# Mutating a minibinder against a trypanosome cytidine deaminase

The starting design is a minibinder of 70 residues in three helices, set against the putative cytidine deaminase of Trypanosoma brucei. All structures and binding effects here are computed, and none has been measured.

Target sequence: MQCSSLKTGCLKLLSQLPEGLQQAGRTAVSAHQRSYCPYSNFAVGAALLHDDGKVTSGCNYETCVYKGTCAEACAIVKANMDGYRTAQAVAIYGRSVLPTAAAAAADATVPPCGFCRQLLAEVADLSGNMNDFLVVLVTFDQEHARLFRLSELLPQPFGPSSIGMDVAALATGEHSRCPGTF

Starting binder sequence: GKKYSRKELEKYAQKAKNYLFYYMQRLAGYDNEDLQEDYDKAKRQYDIIDEALENKDYEKLQEIVDYYMN

Predicted structure:
């Protein structure tokens, strides 16, 4: 099943999604366990699904003096370090670090914040899939996901294409590689 | 379960309130019925905890902490 053909807005079994999205969801869950969140007590993991089926992940990292770095931002930075500037989708999972699971409804989900929606929009712009980029919100019980198109969550994004930049060149590493080096 | 001192009740209730604050930030501003419902639930819990802490309502704080810790 192609990501572009998936219906959004409703709750779906994670096990029934295309394999790449299942893997991204499970990876986001695994990543949240590594969160450094002593100030918020809110652990979040995120995973980007790339076109070749690879998944990269991140978790939130907080500081006592400034707001920390969200899981989505960490995943984007890790992906770039691994040679990926494009992606089909992001999966997000989050929960309280307090002991009891009873603190959240089984179907509760953690969407990206406004800042992270704009960071994801950069990735989607570079990927050429702004209208199809999926946001997979894994439910608290880890059994389901709620799917959104990023365009549903940020209908008028700002990105490099908005100012006439060559996104295909940016996506292939124009600024990360020295042109004409031997 | 576990019995908590008054200081522990305040500490753990404050931790829950902090979680809800950051969770509400992620939920805010969406035009989606399910995310709005999640926001409203989180806000109701936040307000209950905030009021209990302000009033030093240790019976309520015990209920809150039991919900999050047991």
């Amino acid at each position: 099943m192609q990501c572009s053909s998936l219906k959004t807005g409703c709750l779906k079994l994670l096990s029934q999604l295309p394999e790449g999205l299942q893997q991204a969801g499970r990876t986001a869950v695994s990543a949240h366990q590594r969160s450094y969140c002593p100030y918020s007590n809110f652990a979040v993991g995120a995973a980007l699904l790339h076109d070749d089926g690879k998944v990269t992940s991140g978790c939130n990292y907080e500081t006592c003096v400034y707001k920390g770095t969200c899981a989505e931002a960490c995943a984007i930075v890790k992906a770039n370090m691994d040679g990926y500037r494009t992606a089909q989708a992001v999966a997000i999972y989050g929960r309280s670090v307090l002991p009891t699971a009873a603190a959240a409804a089984a179907d509760a989900t953690v969407p990206p914040c406004g800042f992270c929606r704009q960071l994801l929009a950069e990735v989607a712009d570079l990927s050429g899939n702004m209208n199809d980029f999926l946001v997979v919100l894994v439910t608290f019980d880890q059994e389901h996901a709620r799917l959104f198109r990023l365009s549903e969550l940020l209908p008028q994004p700002f990105g490099p294409s908005s100012i006439g930049m060559d996104v295909a060149a940016l996506a292939t590493g124009e600024h990360s590689r020295c042109p004409g080096t031997f | 379960g576990k019995k908590y001192s008054r200081k522990e009740l305040e500490k753990y209730a404050q931790k829950a309130k902090n979680y809800l604050f950051y969770y509400m930030q992620r939920l805010a501003g969406y035009d989606n019925e399910d995310l709005q419902e999640d926001y409203d639930k989180a806000k109701r819990q936040y307000d209950i905890i905030d009021e209990a802490l302000e009033n030093k309502d240790y019976e309520k704080l015990q209920e809150i902490v039991d919900y999050y810790m047991n």

The binder's first helix lies across the target's S40, F42 and V110, with binder R26 forming a salt bridge to target E72. The following loop and second helix reach the target's P111, R117, R146 and F148, and the third helix ends against the target loop from L98 to A103. Each round mutates the template, meaning the best binder so far.

1. Does the L27M, Y67F variant retain, exceed or fall short of the template's predicted binding? It falls short. In the template, binder L27 rests on target P111 and binder Y67 on target A103. The variant has no reliably modelled placement, so there is no telling whether the more flexible methionine or the missing hydroxyl is responsible.

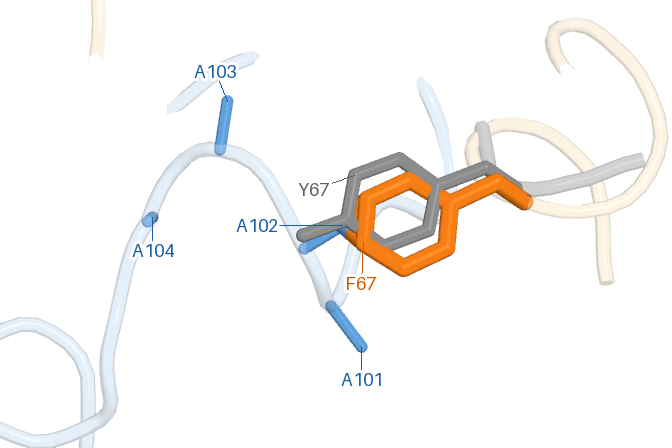
Y67F near target A101 to A104, with the old side chain gray, the new one orange and target residues blue. The close-ups each come from a single predicted structure, whose polar contacts are dashed; a bond that most other predictions lack is treated as absent in the text.

2. Is it true that K15L with Q45L would leave binding unaffected? No, binding is predicted to drop. Binder K15 lies against target N41 and L98, while Q45 has no consistent partner. Both mutations trade a polar side chain for a branched, oily one, but the variant's position is too uncertain to reveal a cause.

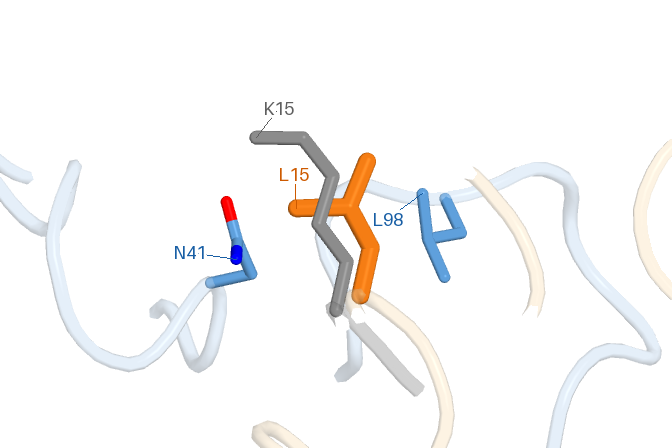
K15L with target N41 and L98.

3. With Y68W, is binding tightened or loosened? Tightened, by the look of the prediction. Binder residue 68 keeps its contact with target L98 and its backbone hydrogen bond to T100, and now leans on T100 in place of A103. The broader indole ring probably covers this part of the loop better. This variant becomes the template.

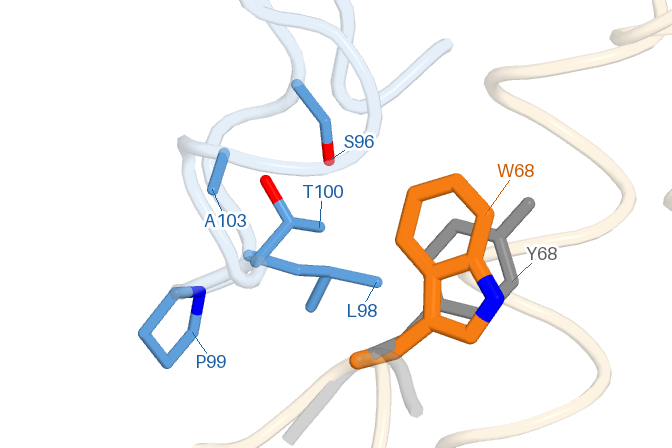
Y68W with target S96, L98, P99, T100 and A103.

4. Does A16G with D38E leave affinity intact? No, predicted affinity drops. Binder residue 16 only grazes target L98 either way. Like the aspartate, E38 touches target A108, hydrogen-bonds to the T109 backbone and sits near the like-charged D107. These contacts do not explain the loss, though glycine may destabilize the first helix.

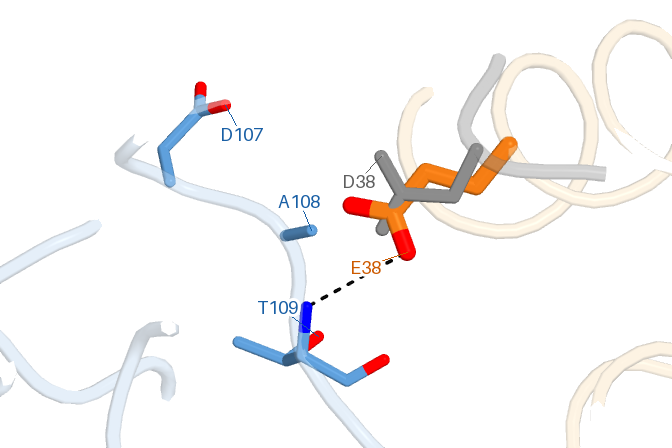
D38E with target D107, A108 and T109.

5. Determine how K15F with D38L compares with the template. It roughly retains the predicted binding. Binder F15 keeps target L98 but loses N41. Binder L38 still touches target A108, shedding both the repulsion from D107 and the hydrogen bond to T109. Gains and losses may cancel, and the template stays.

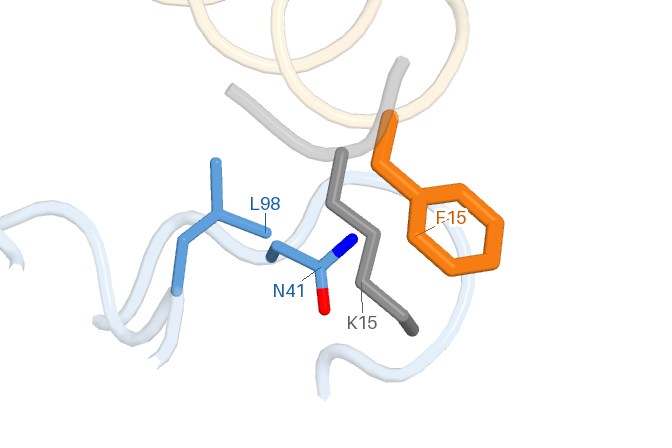
K15F with target N41 and L98.

6. Is it true that R26M with Y67V would make no difference? No, predicted binding falls sharply, and no dependable pose emerges. Binder R26 lies along target F42 and V110, pairs with E72 and hydrogen-bonds to the P111 backbone. Methionine can imitate its hydrocarbon stem but not its charged tip. Since binder Y67 only brushes target T100, R26M is the likelier cause, though it is not tested alone.

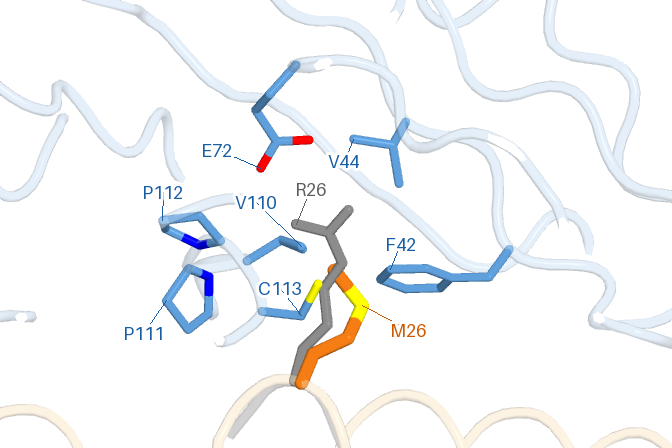
R26M with target F42, V44, E72 and V110 to C113.

7. Do Y23E and Y67R tighten or loosen binding? They loosen it greatly in the prediction, leaving the binder's placement unresolved. Binder Y23 nestles against target F42, T109 and V110 and hydrogen-bonds to the T109 backbone. Glutamate would bring a charge to this largely nonpolar patch and remove the ring, a plausible penalty, although Y67R may contribute.

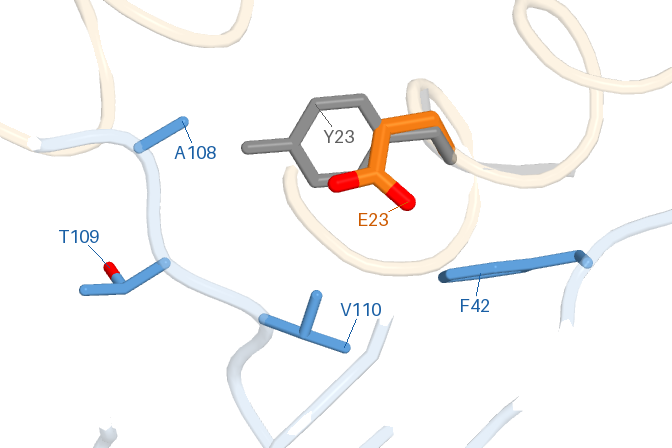
Y23E, laid onto the template's pose, with target F42, A108, T109 and V110.

8. Does affinity remain intact with Y30Q and D38R? No, it is expected to drop. Binder Y30 spans target P111, R117 and L153, with hydrogen bonds to R117 and the P112 backbone, whereas Q30 holds only R117. Binder R38 gains a salt bridge to target D107, but gives up A108 and T109 and approaches the positive R146. Binder Y23 also loses target F42. The new ion pair and added contacts from binder R26 apparently cannot compensate.

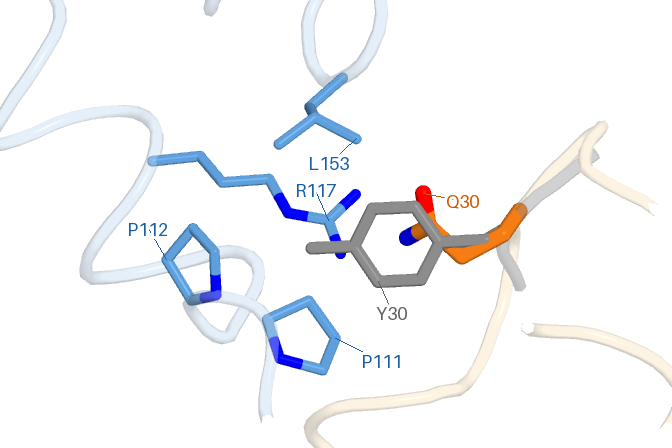
Y30Q with target P111, P112, R117 and L153.

9. Determine whether L27A with D34V retains, exceeds or falls short of the template's binding. It is predicted to fall short. Binder A27 scarcely reaches target P111, and binder V34 touches target R146 without the former salt bridge. Elsewhere, binder K15 loses target N41 and W68 loses target L98. Either reduced nonpolar cover or the lack of a polar partner for R146 could matter.

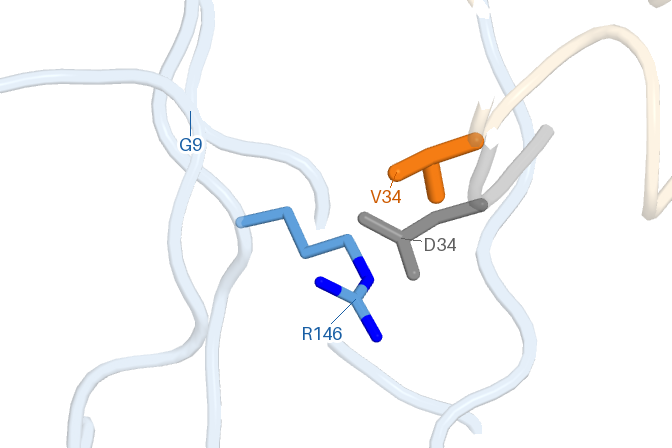
D34V with target G9 and R146.

10. Would Y23L with W68Y leave binding unaffected? No, predicted binding drops steeply, with no trustworthy pose. W68Y undoes the gain of round 3, making this simply the starting design with Y23L. That design docks with Y68, so the lost pose points to position 23. Leucine is nonpolar, but presumably cannot replace a ring against target F42 and V110 and a hydrogen bond to T109.

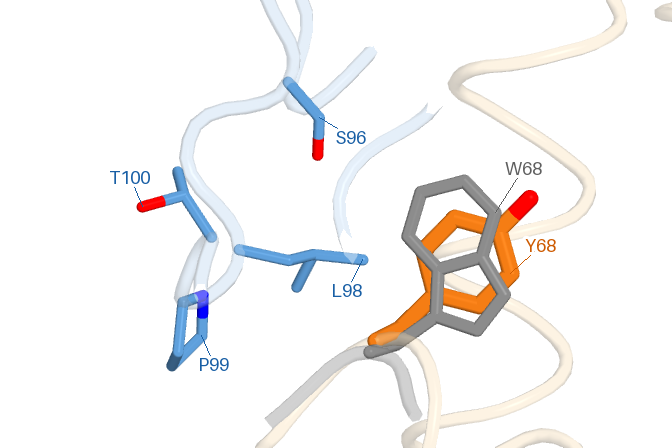
W68Y with target S96, L98, P99 and T100.

11. With W68E and M69F, is binding tightened or loosened? Loosened, according to the model. Binder E68 retains a backbone hydrogen bond with target T100 but no longer packs against it or L98. Binder F69 keeps target P99 and adds L98 and a backbone bond to T100. The first helix picks up contacts, though its R26 loses target F42. A neighboring ring seemingly cannot stand in for the tryptophan.

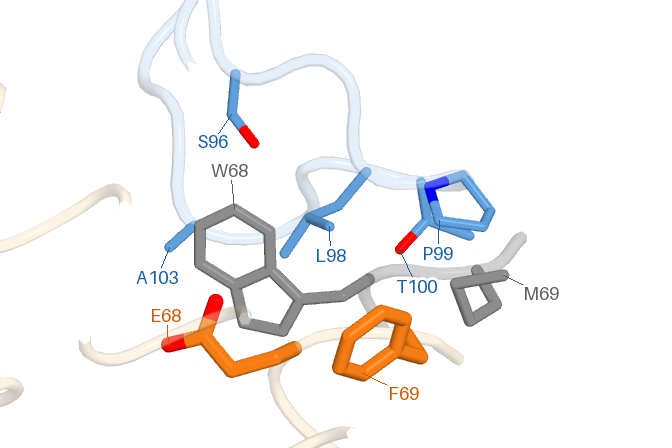
W68E and M69F with target S96, L98, P99, T100 and A103.

12. Does A16E with L35V preserve affinity? No, computed affinity declines. Binder E16 gains a hydrogen bond to target S96 and touches T100, while the shorter V35 keeps target F148 but misses P111. Hydrogen bonds from binder Y30 to target R117 and from binder W68 to the target T100 backbone also disappear. These losses may outweigh the gains.

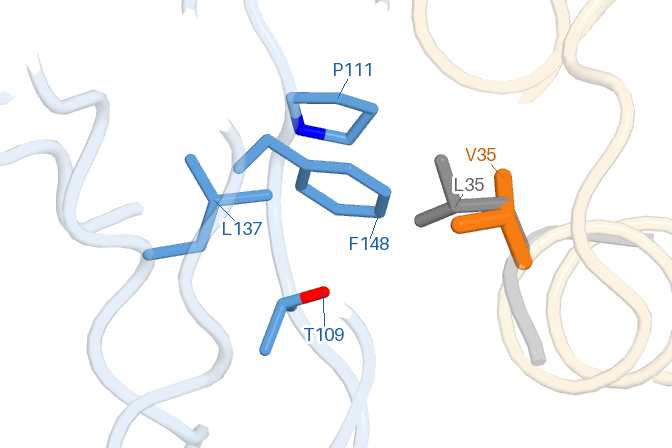
L35V with target T109, P111, L137 and F148.

13. Determine where K15M with D34N stands against the template. It exceeds the template's predicted binding. Binder M15, long and unbranched like lysine, keeps target N41 and L98 and adds a backbone hydrogen bond to N41. Binder N34 exchanges the salt bridge with target R146 for a hydrogen bond, so a charge there appears dispensable. Binder N18 also gains target S40. Neither mutation can be credited alone, and both enter the template.

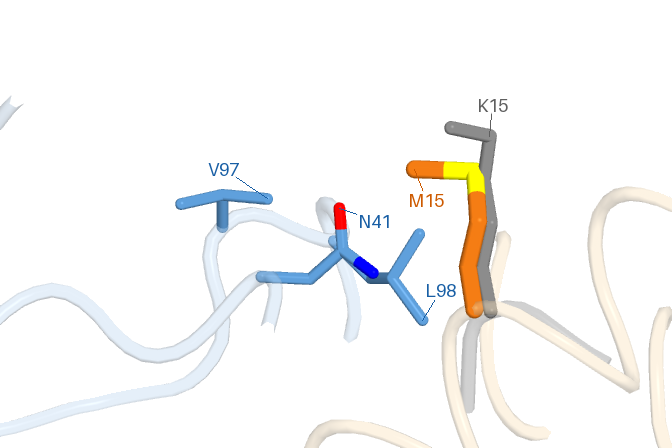
K15M with target N41, V97 and L98.

14. Is it true that Y19F with K41R would leave binding unchanged? No, binding is predicted to rise. Binder F19 keeps the tyrosine's contacts with target F42, R95 and S96 and its backbone bond to S40, suggesting the hydroxyl is unnecessary. Binder K41 hardly meets target A105, but R41 settles against both A104 and A105. Binder Y67 gains a hydrogen bond to the target A104 backbone, while Q45 and W68 lose target A103. The arginine's reach may help, and the pair is carried forward.

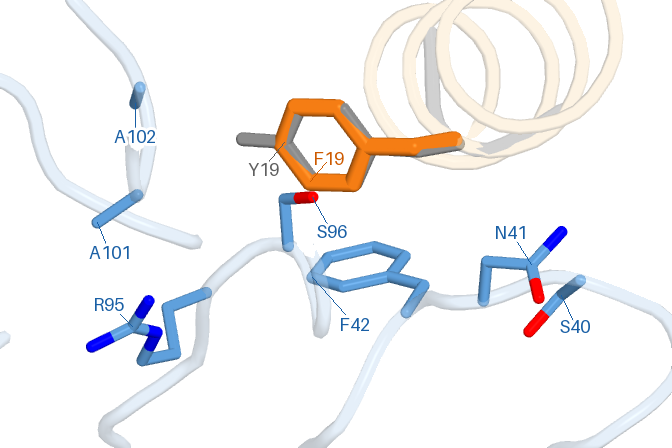
Y19F with target S40, N41, F42, R95, S96, A101 and A102.

15. Does Y22A tighten or loosen binding? Seemingly neither, as predicted. Binder Y22 touches target S40, whereas A22 touches F42 instead. The large ring evidently adds little here, and the template stays.

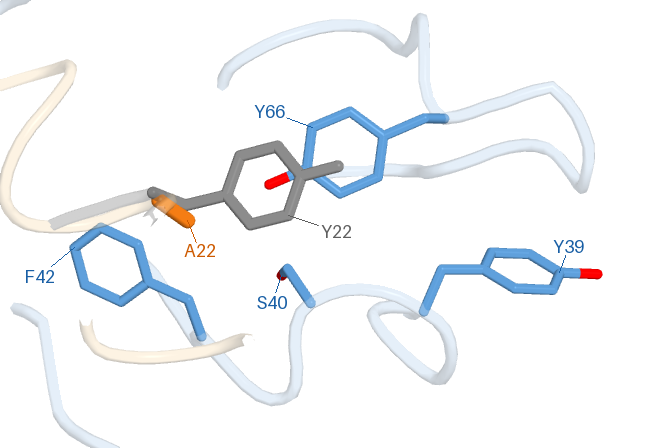
Y22A with target Y39, S40, F42 and Y66.

The best design comes from round 14 and carries K15M, Y19F, D34N, K41R and Y68W. Its predicted binding is far better than that of the start, and its interface is modelled with confidence.

Final binder sequence: GKKYSRKELEKYAQMAKNFLFYYMQRLAGYDNENLQEDYDRAKRQYDIIDEALENKDYEKLQEIVDYWMN

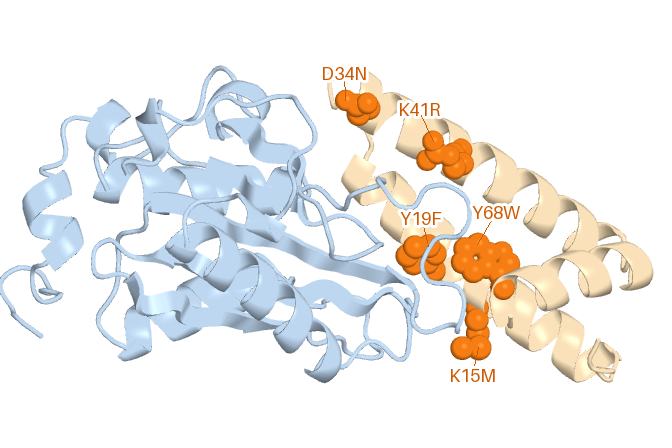
The final complex, with the target pale blue, the binder pale orange and the side chains that differ from the start as orange spheres.

The predictions favor a binder built around Y23, a hydrogen-bonding aromatic against target F42, T109 and V110, and R26, a long cation reaching target E72. They also favor Y30 across target P111, R117 and L153, leucines at 27 and 35 to cover target P111, and tryptophan at 68 on target L98 and T100. Around these, the preferred binder has methionine at 15, phenylalanine at 19, a neutral hydrogen-bonding side chain at 34 facing target R146, and arginine at 41, although these arrive in pairs. Position 22 can be small. The mutations to avoid, mostly inferred from paired changes, remove the rings at 23, 30 or 68, neutralize R26 or shorten the leucines beside target P111.